User: The target is a YwqK family antitoxin from a Flavobacteriales toxin-antitoxin system.

Target sequence: MTKYLFIFSILLMAFSCQQNHSSKTEDKTAKELTVQDSKSKIDSTNVQNIYISNKKAYHKKDSILFSGVVTIWFENGGLRETNAYEKGILDGPRRLWHKNGNLFQEGTYKDGQIIGLRRVWHKNGVLSDEGFYVNGVLNGSRKSWYENGNIRRELTYSNGKVEGLVKKYNEEGKLIEEKTYVNGKLSI

Starting binder: MEDIEINPNLIINYIRFREKEKKLGKKTKDGFKEYSAKSEDGKYLIIFKVKKEGDRYIIHIVIKKL

Structure prediction before any mutation:
Amino acid sequence: MTKYLFIFSILLMAFSCQQNHSSKTEDKTAKELTVQDSKSKIDSTNVQNIYISNKKAYHKKDSILFSGVVTIWFENGGLRETNAYEKGILDGPRRLWHKNGNLFQEGTYKDGQIIGLRRVWHKNGVLSDEGFYVNGVLNGSRKSWYENGNIRRELTYSNGKVEGLVKKYNEEGKLIEEKTYVNGKLSI
Amino acid sequence: MEDIEINPNLIINYIRFREKEKKLGKKTKDGFKEYSAKSEDGKYLIIFKVKKEGDRYIIHIVIKKL
């Protein structure tokens, strides 16, 4: 359950990056790195594991569930993602950025499930994909686009299954395929 | 970069432990407290700043490859 919250989060790597400091000259990283890291390995397979710290420092009975916003930055100082949580579960807006600073994904969660409109963008800033979700399941319009901004595909989902007309276009914007689906299966 | 799992529940309870032990992170000028740790494999430095606002928290994370 806890791992489910992060499954759809991270696809992009953050590489070459300068640390831009908040209080400048946090260049004393050597001091911070030598502060009492536990030599114990932490097993991440259950909820009592503490990834950052010695696991014997905590007990599950004293734990609380996080509510608030987590912001993650690329090493180059650009925004990477923002995630809203309520009582330990994704709830509210979620955004991700490409390393170049352009928006990558945007959606809204309720009780850990994506709801409403979800958008994805190509690295060049052009919309790539758009889908409508009800309780984590595609239910409504879905469209995708080429990097040149021309429509690539449009279709409709009903409770997670393709329903009705599916149109596919080439990069020049011409319709090249049109098929009808019923309950997720191709129909005549 | 996807090898690092970010679990805010673990982070906040680590902070609460540090507070109980009176081992607070360094205060920043914008009102956060800063903590850092290496990943288990030693390949990453995780810097996280935490600020409490009522019963809620704001967490800022930078992950640096070492």

All structures and binding effects here are predicted from modelled interfaces, not measured.

What do the binder changes S36->E, I58->A and I59->E do as a first step?

Advisor: They are expected to reduce affinity sharply. Binder I59 lay against target F66 and V70, I58 grazed target V69, and S36 had no steady partner. The variant cannot be placed reliably. Burying a charge at 59 is a plausible cause, though the changes are not separated.

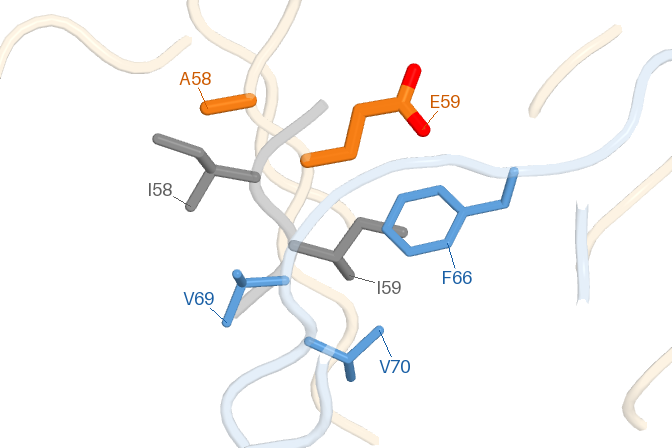
I59->E and I58->A overlaid on the earlier pose, with old side chains gray, new ones orange, and target F66, V69 and V70 blue. Each close-up shows one of several predicted models, with close polar atoms joined by dashes; the text counts only contacts that most of the models share.

User: What about I63->P?

Advisor: Predicted affinity is about the same, so the baseline stays. In the binder's last strand, I63 skimmed target W73, E75 and R80; proline rests on target I72 in a shifted pose.

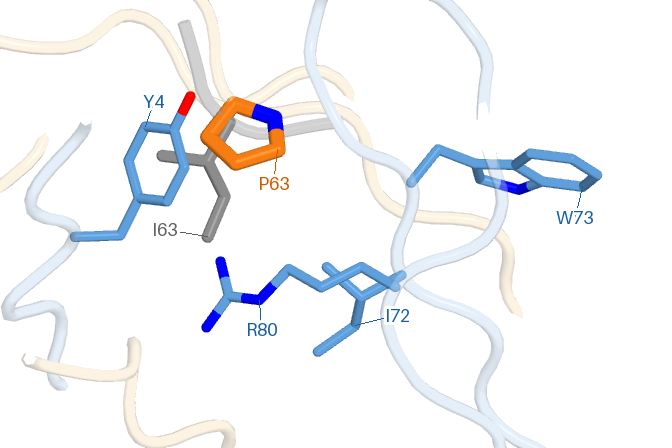
I63->P in the new pose, near target I72, W73 and R80.

User: And P8->W, K20->N and S36->E?

Advisor: That design comes out far behind in the prediction, with no dependable pose. In the binder's helix, P8 nestled against target F66, V70 and Y85, while K20 only brushed target D62. Tryptophan may be too bulky there, but S36->E appears in both setbacks so far.

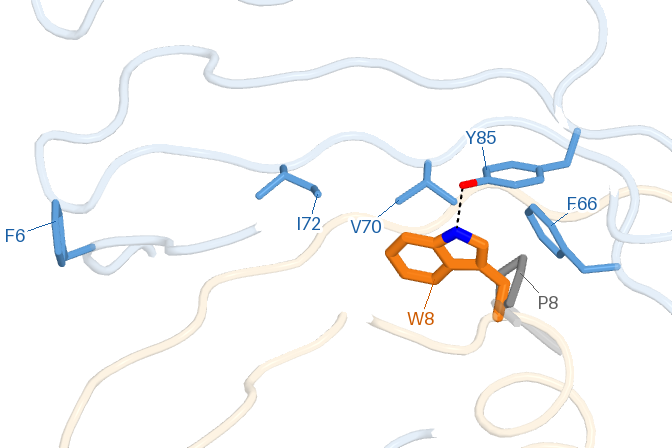
P8->W among target F66, V70 and Y85.

User: How do I59->L, H60->V and I63->P fare?

Advisor: They are expected to enhance affinity, and become the baseline. Binder L59 preserves the packing against target F66 and V70 and the backbone pairing with V69 and T71. Binder V60 settles on target W73, which histidine hardly reached, and P63 meets target I72. The pose shifts, adding a backbone hydrogen bond from binder I4 to target R80. Proline alone made no clear difference, so the gain probably involves nonpolar fit at 59 or 60.

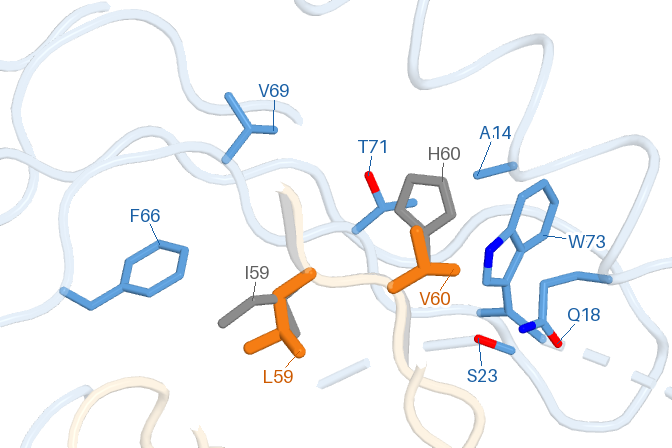
I59->L and H60->V in the new pose, beside target F66, V69, T71 and W73.

User: What does E21->V do?

Advisor: The result is expected to be a much weaker binder and has no reliable pose. Binder E21 had no steady target partner, so contacts do not explain this. Valine may destabilize the helix.

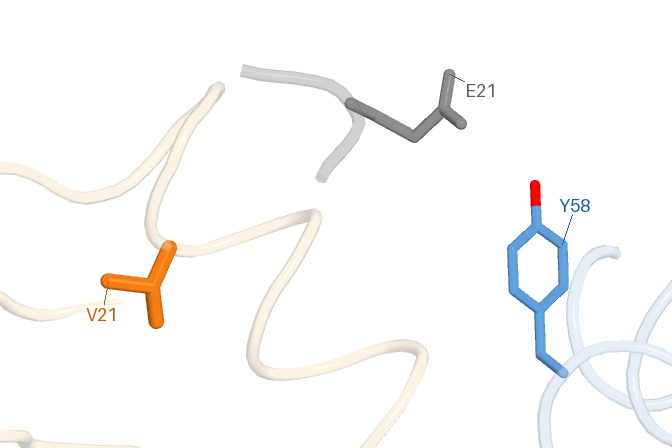
E21->V overlaid on the earlier pose, with target Y58.

User: Next, N9->E, R16->K and K65->H?

Advisor: A large drop in affinity is predicted. Binder E9 and H65 keep the earlier hydrogen bonds. Binder K16 still touches target I64 but loses arginine's hydrogen bond to the target D62 backbone, perhaps through shorter reach. The pose shifts, and binder I4 also lets go of target R80.

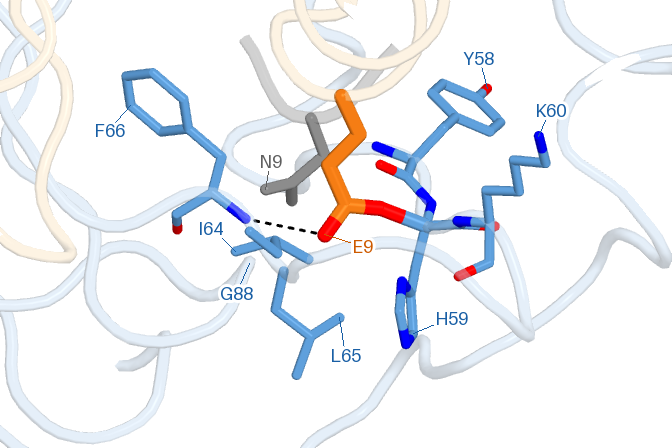
N9->E near target I64, L65 and F66.

User: What about N9->L, K20->Q and V62->P?

Advisor: These come out far behind in the prediction, without a trustworthy pose. Binder N9 hydrogen-bonded to the target F66 backbone, K20 formed a salt bridge with target D62, and V62 leaned on target W73. Leucine's side chain cannot hydrogen-bond, glutamine is uncharged and proline can distort a strand, so any could contribute.

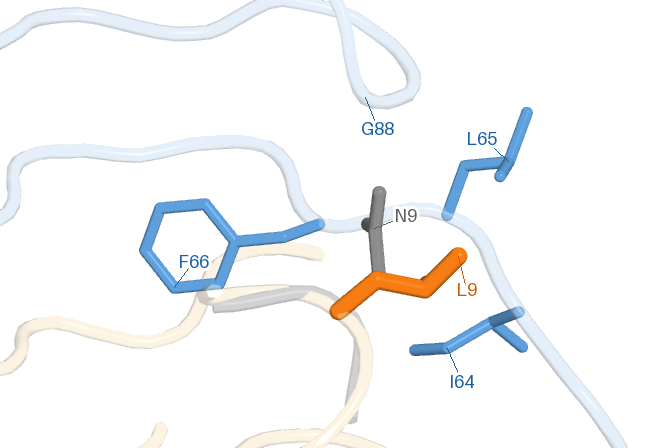
N9->L overlaid on the earlier pose, near target L65, F66 and G88.

User: And Y14->F, S36->K and I61->V?

Advisor: This step comes out level in the prediction and is not kept. Binder position 14 leaves target I50, and 36 loses its faint contacts. Binder V61 gives up target V70 but retains I72 and the backbone pairing with T71 and W73. In the shifted pose, binder K65 gains packing against target E75 while P63 leaves target I72.

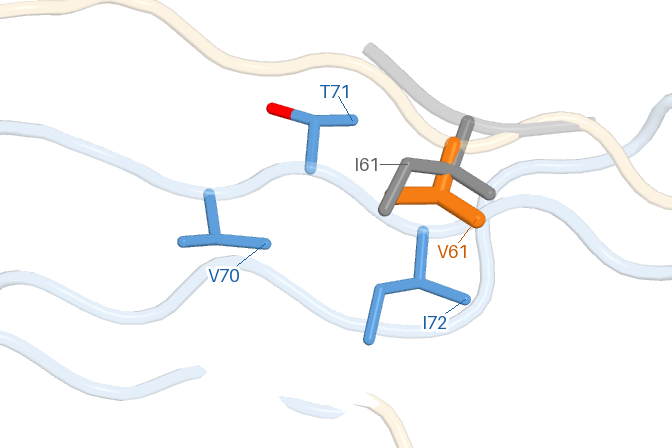
I61->V in the new pose, beside target V70, T71 and I72.

User: What happens with R56->Y?

Advisor: It is expected to make a stronger binder and joins the baseline. At the start of the binder's last strand, arginine touched target S67 and formed a salt bridge with E86. Tyrosine keeps target S67, hydrogen-bonds to E86 and adds F6, I10 and G68, suggesting that a ring with a polar tip suits this mixed surface. The pose shifts too: binder R18 reaches target D27 and T29, and F32 meets target C17, though K65 loses its hydrogen bond to target E75.

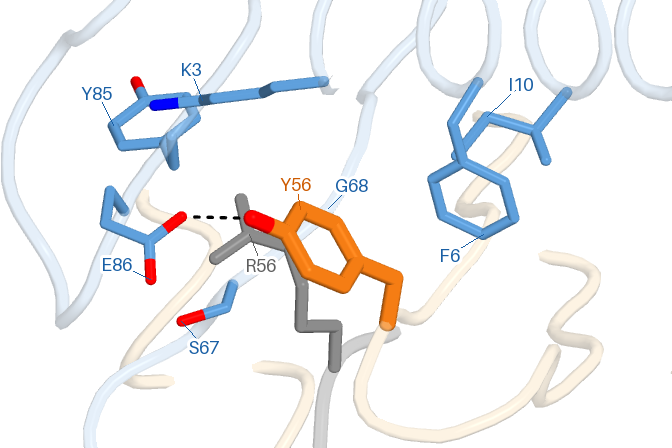
R56->Y among target F6, I10, S67, G68 and E86.

User: How about K33->L?

Advisor: Expected affinity is essentially unchanged, and the baseline stands. Neither residue at this second-strand position steadily touches the target. A shifted pose trades contacts elsewhere: for example, binder I47 gains target S23 while binder L10 loses target I50.

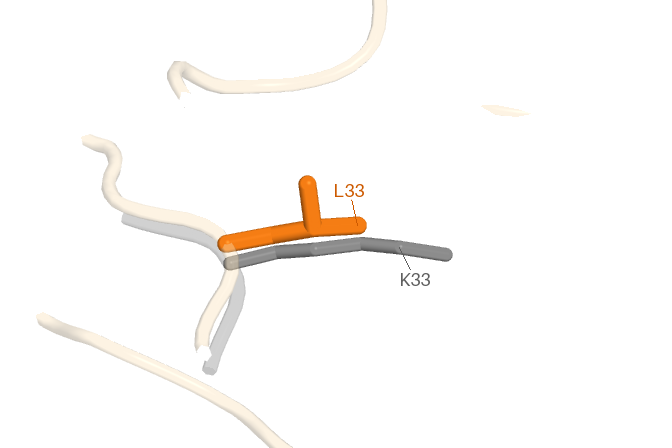
K33->L, with no target residue close enough to draw.

User: And S39->F?

Advisor: This is expected to reduce affinity greatly. The binder's loop serine grazed target V35, and phenylalanine finds no steady partner. Binder L10, E40 and E53 lose target I50, T34 and I10, respectively. Those losses also occurred harmlessly with K33->L, so they do not fully explain the drop.

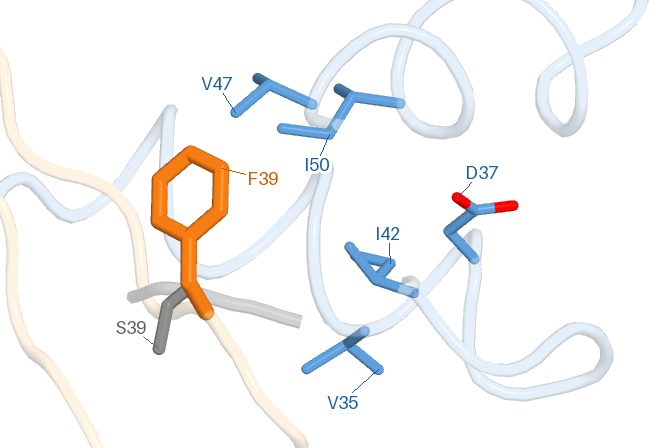
S39->F near target V35, D37 and I50.

User: What about its neighbor, E40->M?

Advisor: It comes out behind in the prediction. Glutamate rested on target T34, whereas methionine scarcely reaches target I50. Binder L10, P63 and K64 also lose packing as the pose moves, so the cost may extend beyond this loop.

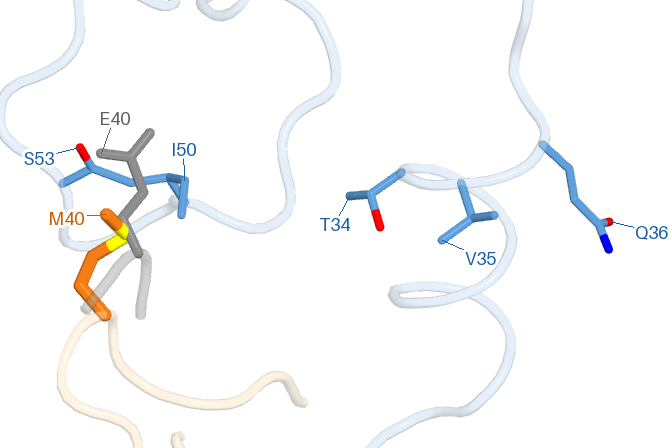
E40->M near target T34, V35 and I50.

User: What do Y14->N, E40->F and I58->W give?

Advisor: A far weaker binder is expected, with no credible pose. Binder Y14 touched target L33, E40 touched target T34, and I58 fitted among target I10, M13, A14 and V69. Tryptophan may overfill that nonpolar patch, although its effect is not isolated.

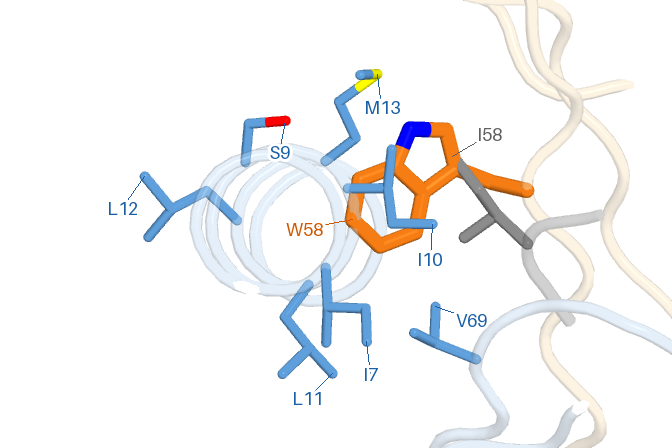
I58->W overlaid on the earlier pose, among target I10, M13 and V69.

User: And E34->R, Y57->D and I61->M?

Advisor: They fall far behind in the prediction, leaving the pose uncertain. Binder E34 hydrogen-bonded to target S23. In the paired strand, binder Y57 covered target I64 and F66, and binder I61 covered target V70 and I72. Aspartate seems a poor match for such nonpolar surface, but the other changes may matter too.

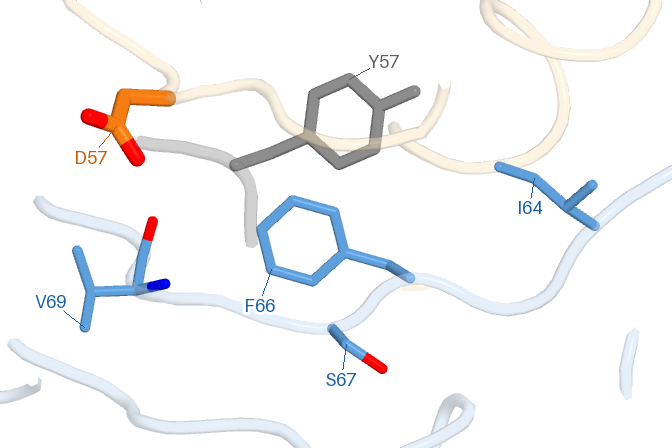
Y57->D overlaid on the earlier pose, beside target I64, F66, S67 and V69.

User: How about I12->L, V60->G and V62->I?

Advisor: This set is expected to reduce affinity severely, and no reliable pose emerges. In the baseline, binder I12 contacts target I64 and F66, V60 now contacts target A14 and C17, and V62 contacts target W73. Glycine removes a side chain and may loosen the strand; the subtler changes could also spoil the fit.

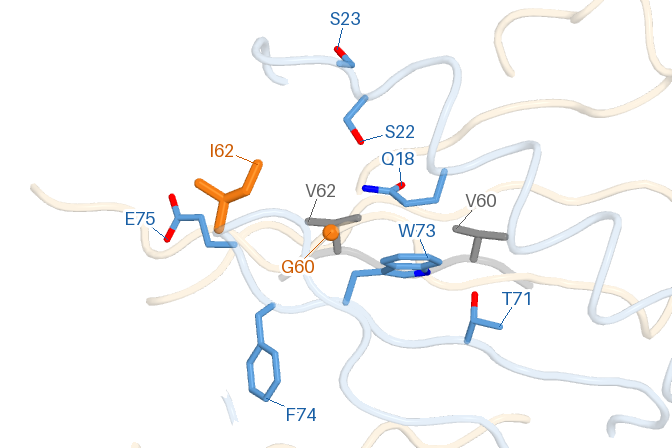
V60->G and V62->I overlaid on the earlier pose, near target Q18, T71 and W73.

User: What about I4->L, D55->K and I61->V?

Advisor: They come out ahead in the prediction and are carried forward. In a binder loop, D55 hardly touched target S67, whereas K55 forms a salt bridge with target E86. Binder L4 makes a backbone hydrogen bond to target R80, which I4 had come to merely graze, and V61 again drops target V70. The pose shifts, bringing binder N9 to target G88, E40 to target Y51 and K65 to target E75. Charge matching at 55 is a plausible explanation, but it is not tested alone.

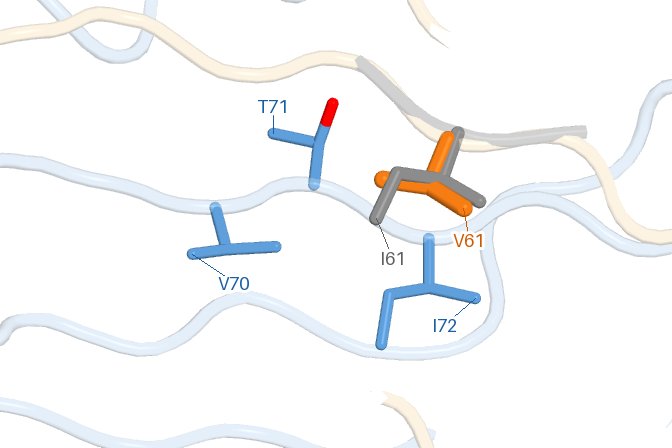
I61->V beside target V70, T71 and I72.

User: And R16->W, E40->A and V61->A?

Advisor: That variant is expected to be a much weaker binder. Binder W16 touches target D62 but loses arginine's hydrogen bond and its contact with target I64. Binder A40 leaves target Y51, and A61 keeps its backbone pairing but seems too short for target I72. The shifted pose also costs contacts with target T29 and L33.

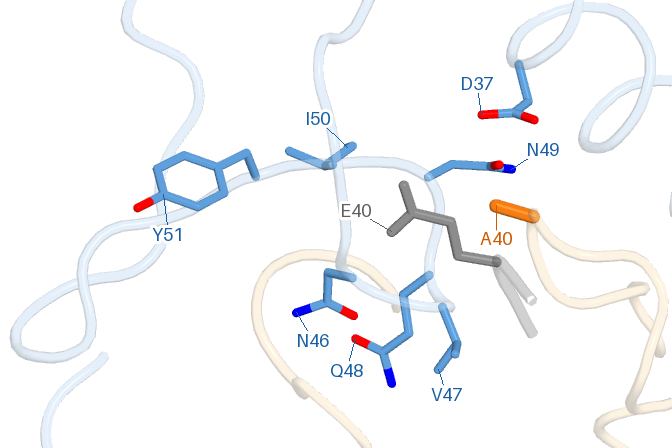
E40->A near target N46, Q48, N49 and Y51.

User: Which design is best overall, and what does this target want?

Advisor: The best carries I4->L, D55->K, R56->Y, I59->L, H60->V, I61->V and I63->P, and is expected to be a far stronger binder than the start.

Final sequence: MEDLEINPNLIINYIRFREKEKKLGKKTKDGFKEYSAKSEDGKYLIIFKVKKEGKYYILVVVPKKL

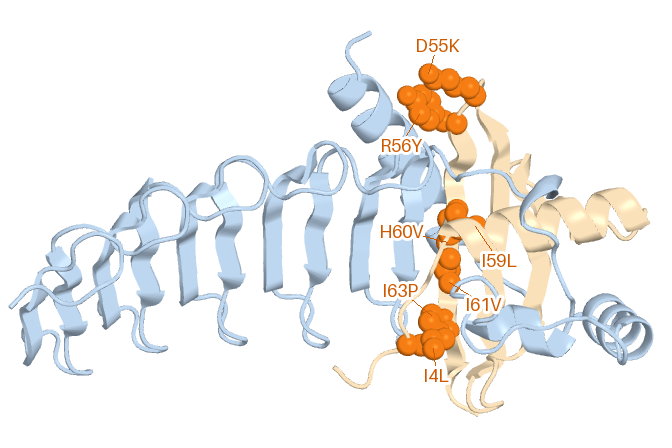
The final complex, with the target pale blue, the binder pale orange and the changed side chains as orange spheres.

The predictions favor a binder strand whose positions 57, 59 and 61 pair with the backbone of target S67, V69, T71 and W73. Its side chains are largely nonpolar: tyrosine at 57 and medium-sized aliphatic residues from 58 through 62, with proline tolerated at 63. Tyrosine at 56 is the only gain shown by a lone change, and lysine at 55 plausibly complements target E86.

In the binder's helix, the favored design keeps compact P8 and nonpolar I12 against target F66, while N9, N13 and R16 hydrogen-bond to the target backbone. The predictions also favor leaving binder E21, S39 and E40 alone. Less certainly, because these changes came in groups, they argue against acids at 57 or 59, tryptophan at 8 or 58, proline at 62, replacing R16, and shrinking 58, 60 or 61 to alanine or glycine.